How can a small protein grip a surface where oily side chains lie right beside acidic ones? Burying the first kind is favorable, while taking water from the second is costly unless a polar partner replaces it. A nanobody faces this problem at a site on an alpha/beta fold hydrolase from Facklamia hominis.

Target sequence: MLLDHVDRLSPDRMIILDGAIITQDFMNTTIEEELAFTRQYIRANQLDMDSDTISTLLKIKFNADCDLFDRALQVPTLLLLADSPEELLEYKRAKVERHRHQTMIKSCFIANTSHDFHTEKPKEIAKAIRDFLSNDV

Starting nanobody sequence: DVQLVESGGGLVQPGGSLRLSCAASESILTVKYLAWYRQGPGEQRELVAVINFYRITVYADSVKGRFTISRDNAKNMVYLLMSNLRPEDTAVYYCNRFAHTPWGQGTQVTVSS

Here is the predicted structure of the unmutated complex.
């Protein structure tokens, strides 16, 4: 899994694209699996990324094993979620519902999309971002 | 622990196709990474393909464009569709959780004419 979630940051807001939600309670992996897959992904896509830096960041993220809802966020945050594959959708919906009282995170599912939804439906994602950014605090 | 059993190997002509199957003993829904490996005579075992739960795939350079890994979580199956087979694809093929041991018996693929 790549660590590079597309976060749009401003001093006052954060946007997360289909990340920071799945933890070891659902997908029990090892650090060896995560490092091995990330190396293969970098190689196969010819990405120019420093291997030692990526390994260090993956180990830190893996050991923390927390989702967005576990963090003490200080700014309004938009969490955009893909709705496929279907078996992951049920897990994501349950987690969003479990934290429905969280006021710092607005969750929105983008219909008929996969994890790479920023390339699949860029207009729908842009609209969701514009709507979120236009809201007064 | 998930047990994985390979099948579908056989003798095939160069340029031919073969579909390998991997049956899991229990649900693979929460198995994030599933993979096919192969080991030719006198060679080290090598990764052929890996697929994650988002269906993102990575292939060895030697098989890219010819092989397709897929997973069917409802049937607890992993597949490897092999096309345009070459003699150097001759190996015992293994299905496993990515970067895990132990290994099953594998399934023999022989490409010869």
């Amino acid at each position: 899994m790549l660590l590079d979630h597309v976060d749009r940051l401003s001093p006052d807001r954060m946007i997360i694209l289909d990340g920071a939600i799945i933890t070891q309670d659902f997908m029990n992996t090892t650090i060896e699996e995560e490092l091995a897959f990330t190396r293969q992904y970098i190689r196969a896509n010819q990405l120019d990324m420093d291997s030692d830096t990526i390994s260090t960041l993956l180990k830190i993220k893996f050991n923390a094993d927390c989702d967005l809802f576990d963090r003490a966020l200080q700014v309004p945050t938009l969490l955009l979620l893909a709705d496929s594959p279907e078996e992951l959708l049920e897990y994501k919906r349950a987690k969003v519902e479990r934290h429905r009282h969280q006021t710092m995170i607005k969750s929105c599912f983008i219909a008929n999309t996969s994890h790479d939804f920023h390339t699949e439906k860029p207009k729908e994602i842009a609209k969701a971002i514009r709507d979120f950014l236009s809201n007064d605090v | 622990d998930v047990q994985l059993v390979e099948s579908g190997g056989g003798l095939v002509q160069p340029g031919g196709s073969l579909r390998l199957s991997c049956a899991a003993s229990e649900s693979i829904l929460t198995v994030k990474y599933l993979a096919w490996y192969r080991q030719g005579p006198g060679e080290q075992r090598e990764l052929v393909a890996v697929i994650n739960f988002y269906r993102i795939t990575v292939y060895a350079d030697s098989v890219k464009g010819r092989f397709t890994i897929s997973r069917d979580n409802a049937k607890n199956m992993v597949y490897l569709l092999m096309s345009n087979l070459r003699p150097e694809d001759t190996a015992v093929y293994y299905c496993n959780r990515f970067a895990h041991t132990p290994w099953g018996q594998g399934t023999q693929v022989t490409v010869s004419s």

All structures and outcomes here are computed, and none has been checked by experiment. Residues are numbered sequentially along each chain, without an antibody numbering scheme. Every swap is made in the binder, on the working design, which is replaced only when a mutant improves on it.

## Mutant 1

Valine 58, in the binder's CDR2 loop, rests against target Phe37, Gln40 and Tyr41. What happens on changing valine 58 to isoleucine?

Result: Predicted stability is essentially unchanged, so the starting design stays. Isoleucine touches the same three residues, and its extra carbon seems to add little.

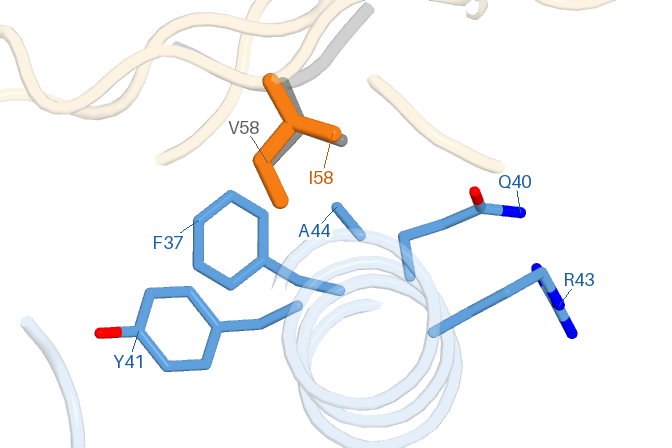
Valine 58 to isoleucine near target Phe37, Gln40 and Tyr41, with the old side chain gray, the new orange and the target blue. Throughout, dashed lines are the polar contacts of just the one model drawn; the text goes by what most predictions agree on, which may be fewer bonds.

## Mutant 2

Threonine 30, in CDR1, touches target Phe26, while arginine 55 forms a salt bridge with target Glu87. What about threonine 30 to tryptophan with arginine 55 to tyrosine?

Result: The pair is predicted to destabilize the complex greatly. Tryptophan also reaches target Met27, Leu88 and Tyr91, but tyrosine only grazes Glu87. The lost charge pair, the added bulk or both may be responsible.

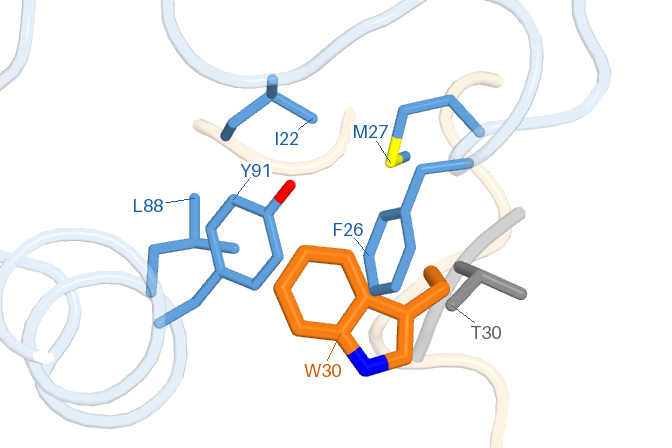
Threonine 30 to tryptophan near target Phe26, Met27, Leu88 and Tyr91.

## Mutant 3

Leucine 29 leans on target Glu87, and tyrosine 54 on target Leu88 and His115. What follows from leucine 29 to serine with tyrosine 54 to phenylalanine?

Result: The modelled complex is about as stable, and neither swap is kept. Both positions retain their partners, suggesting that leucine's bulk and tyrosine's hydroxyl are dispensable.

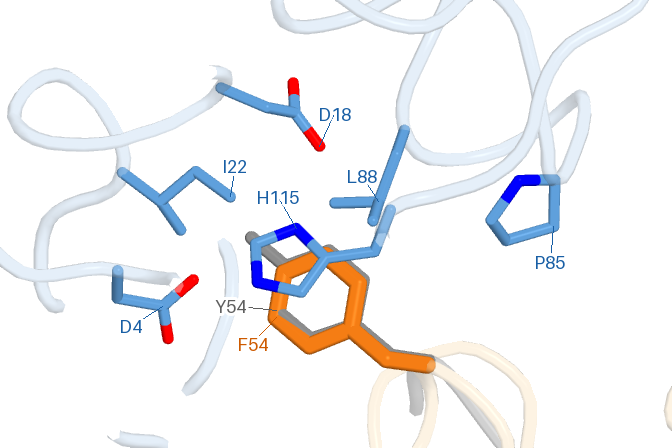
Tyrosine 54 to phenylalanine near target Leu88 and His115.

## Mutant 4

Phenylalanine 98, in CDR3, covers target Ala36 and Phe37, while valine 58 meets target Phe37, Gln40 and Tyr41. How does valine 58 to glutamine with phenylalanine 98 to methionine fare?

Result: These swaps are predicted to stabilize the complex, and both enter the working design. Glutamine hydrogen-bonds to the Tyr41 backbone, methionine keeps phenylalanine's partners, and binder Thr30 and Lys32 gain backbone hydrogen bonds with target Asn28. The new bonds may explain the gain, though neither swap can be credited alone.

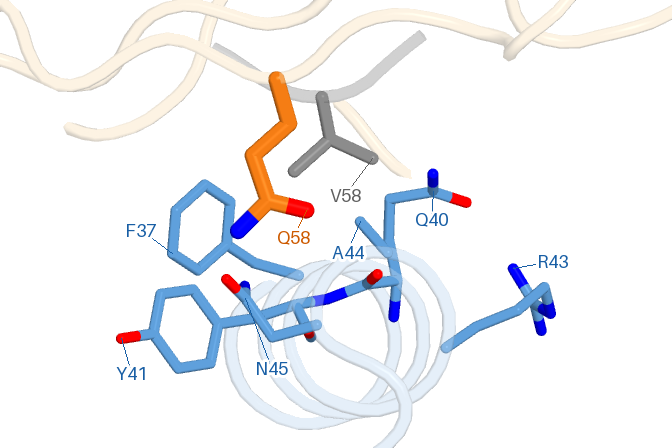
Valine 58 to glutamine near target Gln40 and Tyr41.

## Mutant 5

Threonine 30 now touches target Phe26 and bonds, backbone to backbone, with target Asn28. What does threonine 30 to isoleucine do?

Result: Strong destabilization is predicted. Isoleucine touches both residues, but the backbone bonds from binder positions 30 and 32 to Asn28 disappear. The larger side chain probably displaces the loop.

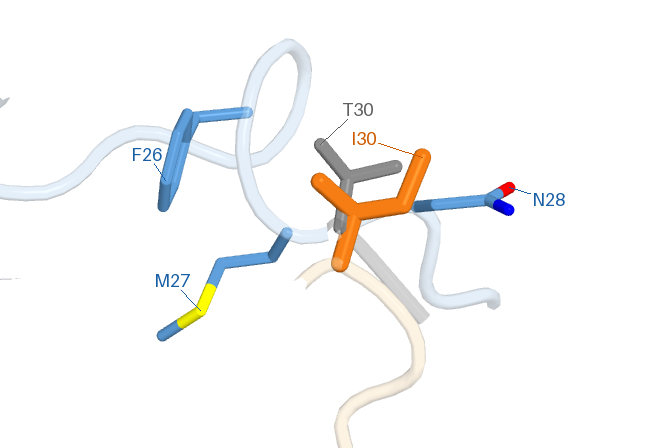
Threonine 30 to isoleucine near target Phe26, Met27 and Asn28.

## Mutant 6

Phenylalanine 53 nestles against target Ile22, Phe26 and Met27. What is the effect of phenylalanine 53 to valine?

Result: The swap is predicted to destabilize the complex. Valine reaches only target Met27 and Leu88, and binder Lys32 loses its backbone bond. Valine appears too short to span this hydrophobic patch.

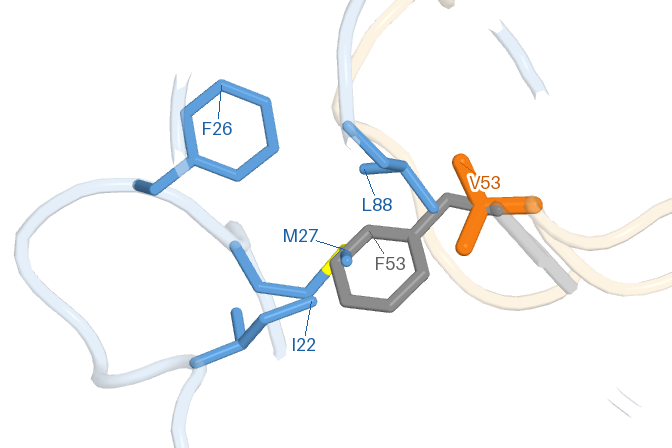
Phenylalanine 53 to valine near target Ile22, Phe26, Met27 and Leu88.

## Mutant 7

Tyrosine 54 contacts target Ile22, Leu88 and His115. Arginine 97 hydrogen-bonds to target Asn28 and forms a salt bridge with target Glu33. What about tyrosine 54 to aspartate with arginine 97 to phenylalanine?

Result: This mutant is predicted to destabilize the complex severely. Its placement is too uncertain to read contacts from, although losing either the ring at 54 or the charge at 97 could plausibly hurt.

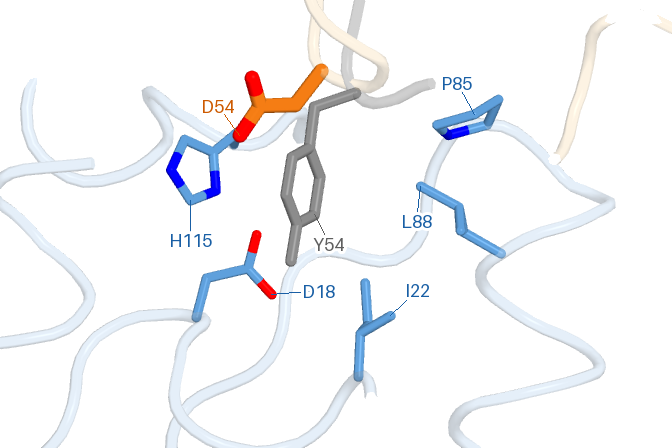
Tyrosine 54 to aspartate near target Ile22, Leu88 and His115.

## Mutant 8

With leucine 29 on target Glu87 and tyrosine 54 on target Ile22, Leu88 and His115, what comes of leucine 29 to histidine plus tyrosine 54 to glutamine?

Result: The prediction is a less stable complex. Histidine only skims the target, and glutamine retains just His115. Reduced hydrophobic packing is a likely contributor.

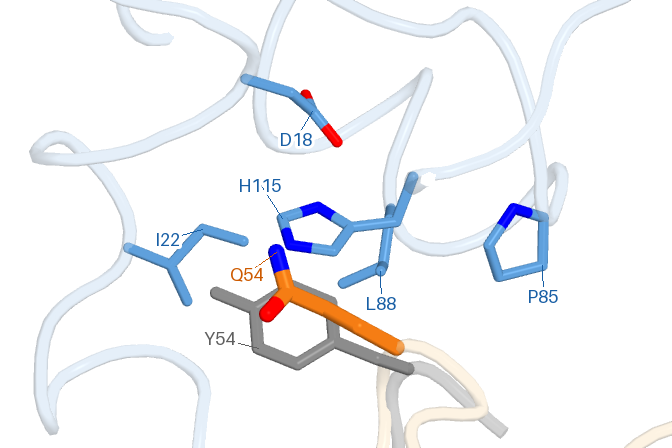
Tyrosine 54 to glutamine near target Ile22, Leu88 and His115.

## Mutant 9

Arginine 55 pairs with target Glu87, and arginine 97 with target Glu33 and Asn28. How does arginine 55 to lysine with arginine 97 to alanine turn out?

Result: A large loss of stability is predicted, with no reliable binding geometry. Lysine keeps its charge whereas alanine cannot form a salt bridge, so position 97 is the likelier, but unproven, cause.

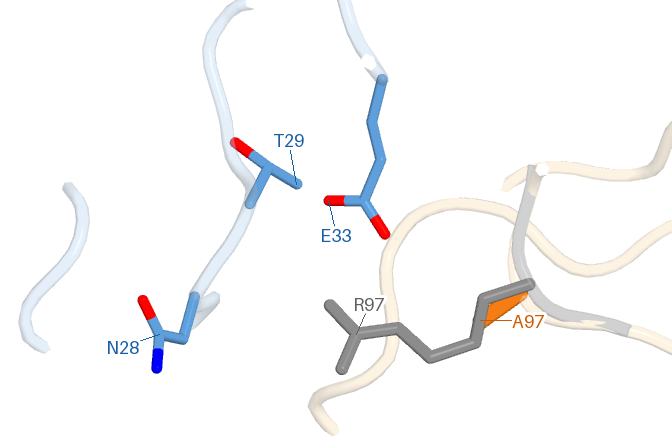
Arginine 97 to alanine near target Asn28, Thr29 and Glu33.

## Mutant 10

Methionine 98 lies on target Ala36 and Phe37, and histidine 100 on target Glu33. What happens with methionine 98 to tyrosine and histidine 100 to arginine?

Result: Together they are predicted to destabilize the complex sharply. Tyrosine bonds to the Ala36 backbone and arginine forms a salt bridge with Glu33, but binder Lys32 loses its backbone bond and binder Ala99 leaves target Glu32. The larger residues may shift how the binder sits.

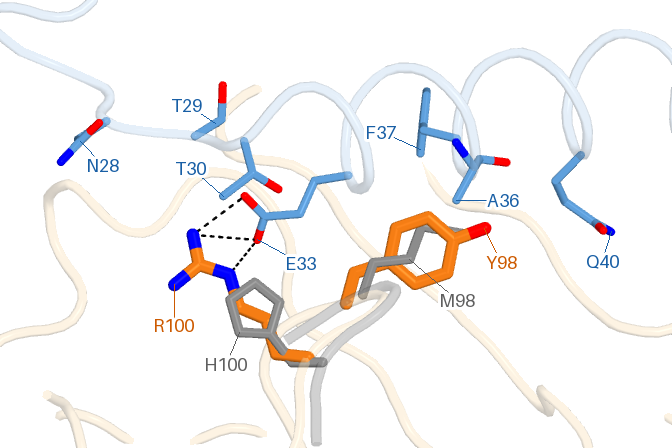
Methionine 98 to tyrosine and histidine 100 to arginine near target Glu33, Ala36 and Phe37.

## Mutant 11

Tyrosine 33 touches target Glu33, Glu34 and Phe37, hydrogen-bonding to Glu34. What does tyrosine 33 to histidine do?

Result: Histidine is predicted to stabilize the complex and joins the working design. It gives up Glu34 but keeps the other two partners, while binder Arg97 gains packing against target Glu33. The smaller ring may let its neighbors settle closer.

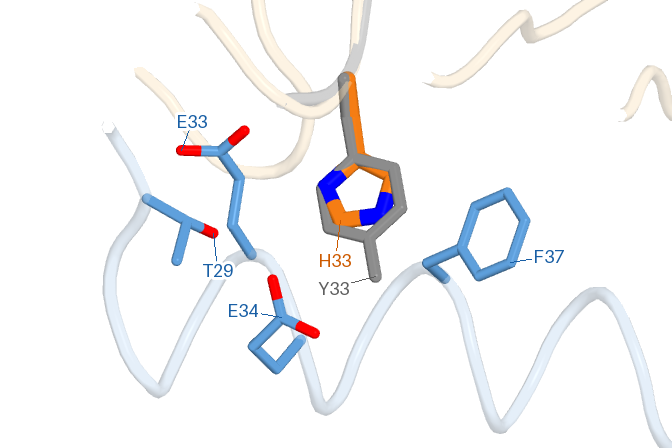
Tyrosine 33 to histidine near target Glu33, Glu34 and Phe37.

## Mutant 12

Phenylalanine 53 now spans target Ile22, Phe26, Met27 and Leu88, and histidine 100 touches target Glu33. What about phenylalanine 53 to valine with histidine 100 to lysine?

Result: Predicted stability falls steeply. Valine again misses Ile22 and Phe26, and lysine scarcely reaches Glu33. Valine was unfavorable alone, and lysine may add to the cost.

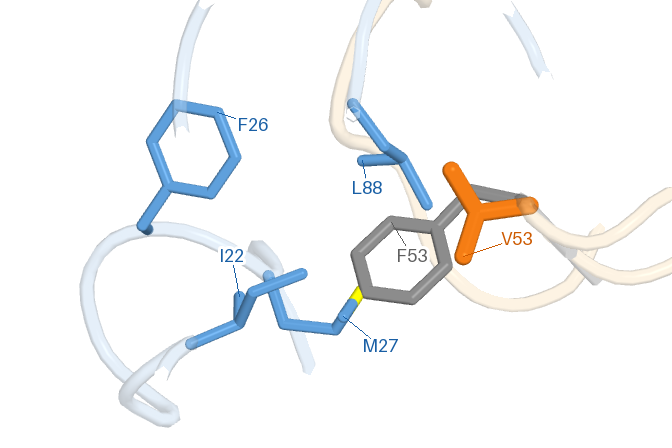
Phenylalanine 53 to valine near target Ile22, Phe26, Met27 and Leu88.

## Mutant 13

Threonine 30 bonds to the backbones of target Phe26 and Asn28. Glutamine 58 touches target Phe37, Gln40 and Tyr41, bonding to the Tyr41 backbone. What follows from threonine 30 to glycine with glutamine 58 to isoleucine?

Result: Little changes in predicted stability, and the working design stands. Glycine loses Phe26 but preserves the Asn28 bond, which may matter more. Isoleucine keeps glutamine's packing without its hydrogen bond.

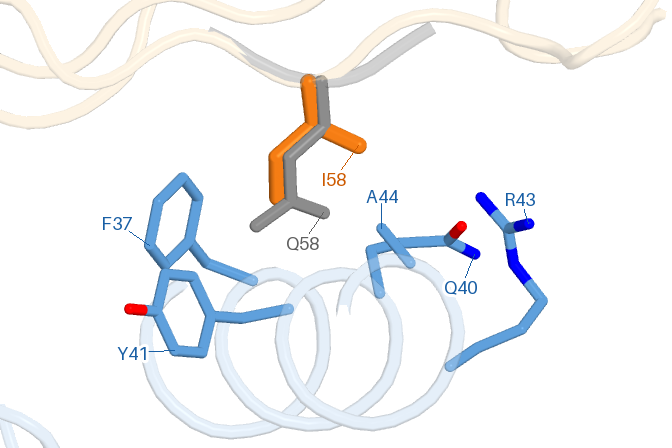
Glutamine 58 to isoleucine near target Phe37, Gln40 and Tyr41.

## Mutant 14

Leucine 29 contacts target Glu87, and valine 50 contacts target Phe37. How does leucine 29 to proline with valine 50 to threonine fare?

Result: The combination is predicted to destabilize the complex. Proline makes no lasting contact, and threonine only brushes target Phe37 and Gln40. Proline may constrain the loop, or polar threonine may suit the aromatic ring poorly.

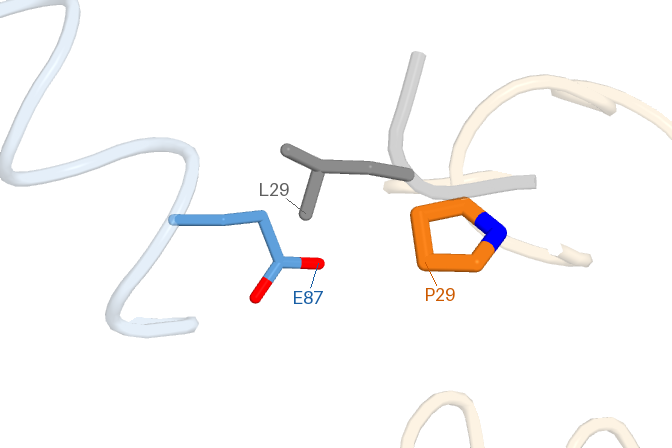
Leucine 29 to proline near target Glu87.

## Mutant 15

Leucine 29 still rests on target Glu87, and glutamine 58 on target Phe37, Gln40 and Tyr41. What comes of leucine 29 to lysine with glutamine 58 to isoleucine?

Result: The pair is predicted to stabilize the complex, and both swaps are carried forward. Isoleucine keeps the same neighbors, while lysine only grazes target Phe26 and Glu87. The contacts do not explain the gain, though longer-range attraction to Glu87 might contribute.

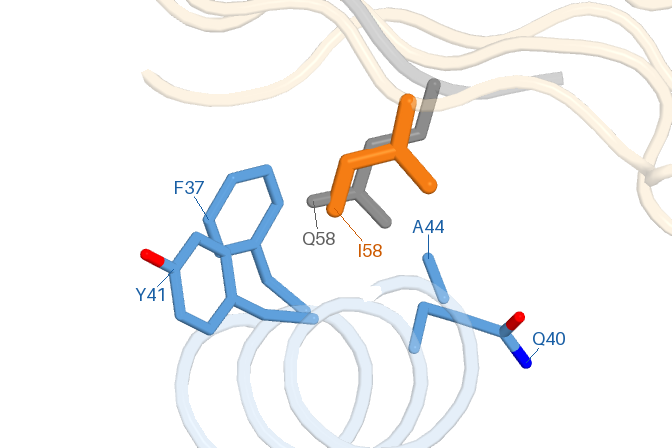
Glutamine 58 to isoleucine near target Phe37, Gln40 and Tyr41.

## Mutant 16

Lysine 32 lies along target Met27 and Thr29, bonding with target Asn28 and Glu34. Tyrosine 54 meets target Ile22, Leu88 and His115. What about lysine 32 to arginine with tyrosine 54 to leucine?

Result: A much less stable complex is predicted. Arginine keeps the Glu34 salt bridge, but both it and binder Arg97 lack their hydrogen bonds to Asn28. Leucine touches only His115. Either set of losses could be responsible.

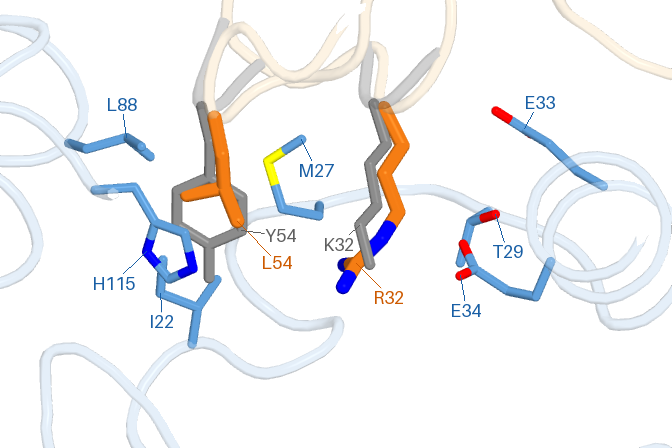
Lysine 32 to arginine and tyrosine 54 to leucine near target Met27, Glu34, Leu88 and His115.

## Mutant 17

Valine 31 lightly contacts target Asn28, while tyrosine 54 sits against target Ile22, Leu88 and His115. What happens with valine 31 to alanine and tyrosine 54 to arginine?

Result: The swaps are predicted to destabilize the complex greatly. Alanine grazes target Met27. Arginine bonds to His115 and the backbone of target Asp18 but leaves Ile22 and Leu88, and binder Arg97 loses Asn28. The new polar bonds apparently cannot repay these losses.

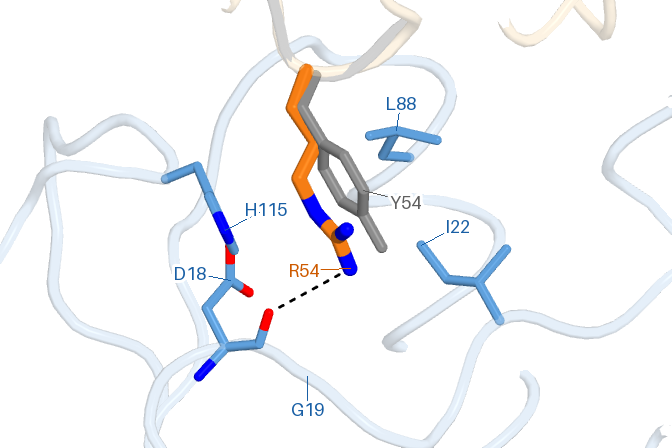
Tyrosine 54 to arginine near target Asp18, Ile22, Leu88 and His115.

## What this target wants

The best design is mutant 15, predicted to form a far more stable complex than the starting nanobody. It carries leucine 29 to lysine, tyrosine 33 to histidine, valine 58 to isoleucine and phenylalanine 98 to methionine.

Final sequence: DVQLVESGGGLVQPGGSLRLSCAASESIKTVKHLAWYRQGPGEQRELVAVINFYRITIYADSVKGRFTISRDNAKNMVYLLMSNLRPEDTAVYYCNRMAHTPWGQGTQVTVSS

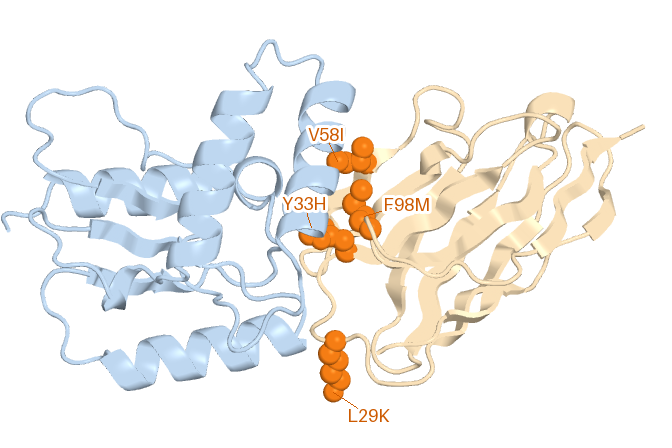
The final complex, with the target pale blue, the binder pale orange and side chains that differ from the start as orange spheres.

The predictions favor aromatic rings at binder positions 53 and 54, over target Ile22, Phe26, Met27, Leu88 and His115. Around target Phe37, they favor histidine over tyrosine at binder position 33, alongside medium-sized hydrophobic residues at 50, 58 and 98, although 58 also accepts glutamine.

The favored designs meet the acids with positive charges: binder Lys32, Arg55 and Arg97 pair with target Glu34, Glu87 and Glu33, respectively. They also keep a small residue at binder position 30 and hydrogen bonds to target Asn28.

The predictions argue against bulk at binder position 30, shrinking 53, removing the ring at 54, replacing Arg97, or enlarging 98 and 100 together. Of these warnings, only those at 30 and 53 are backed by single swaps. An extra hydrogen bond or salt bridge appears to be a poor trade when existing packing and the bonds to target Asn28 suffer.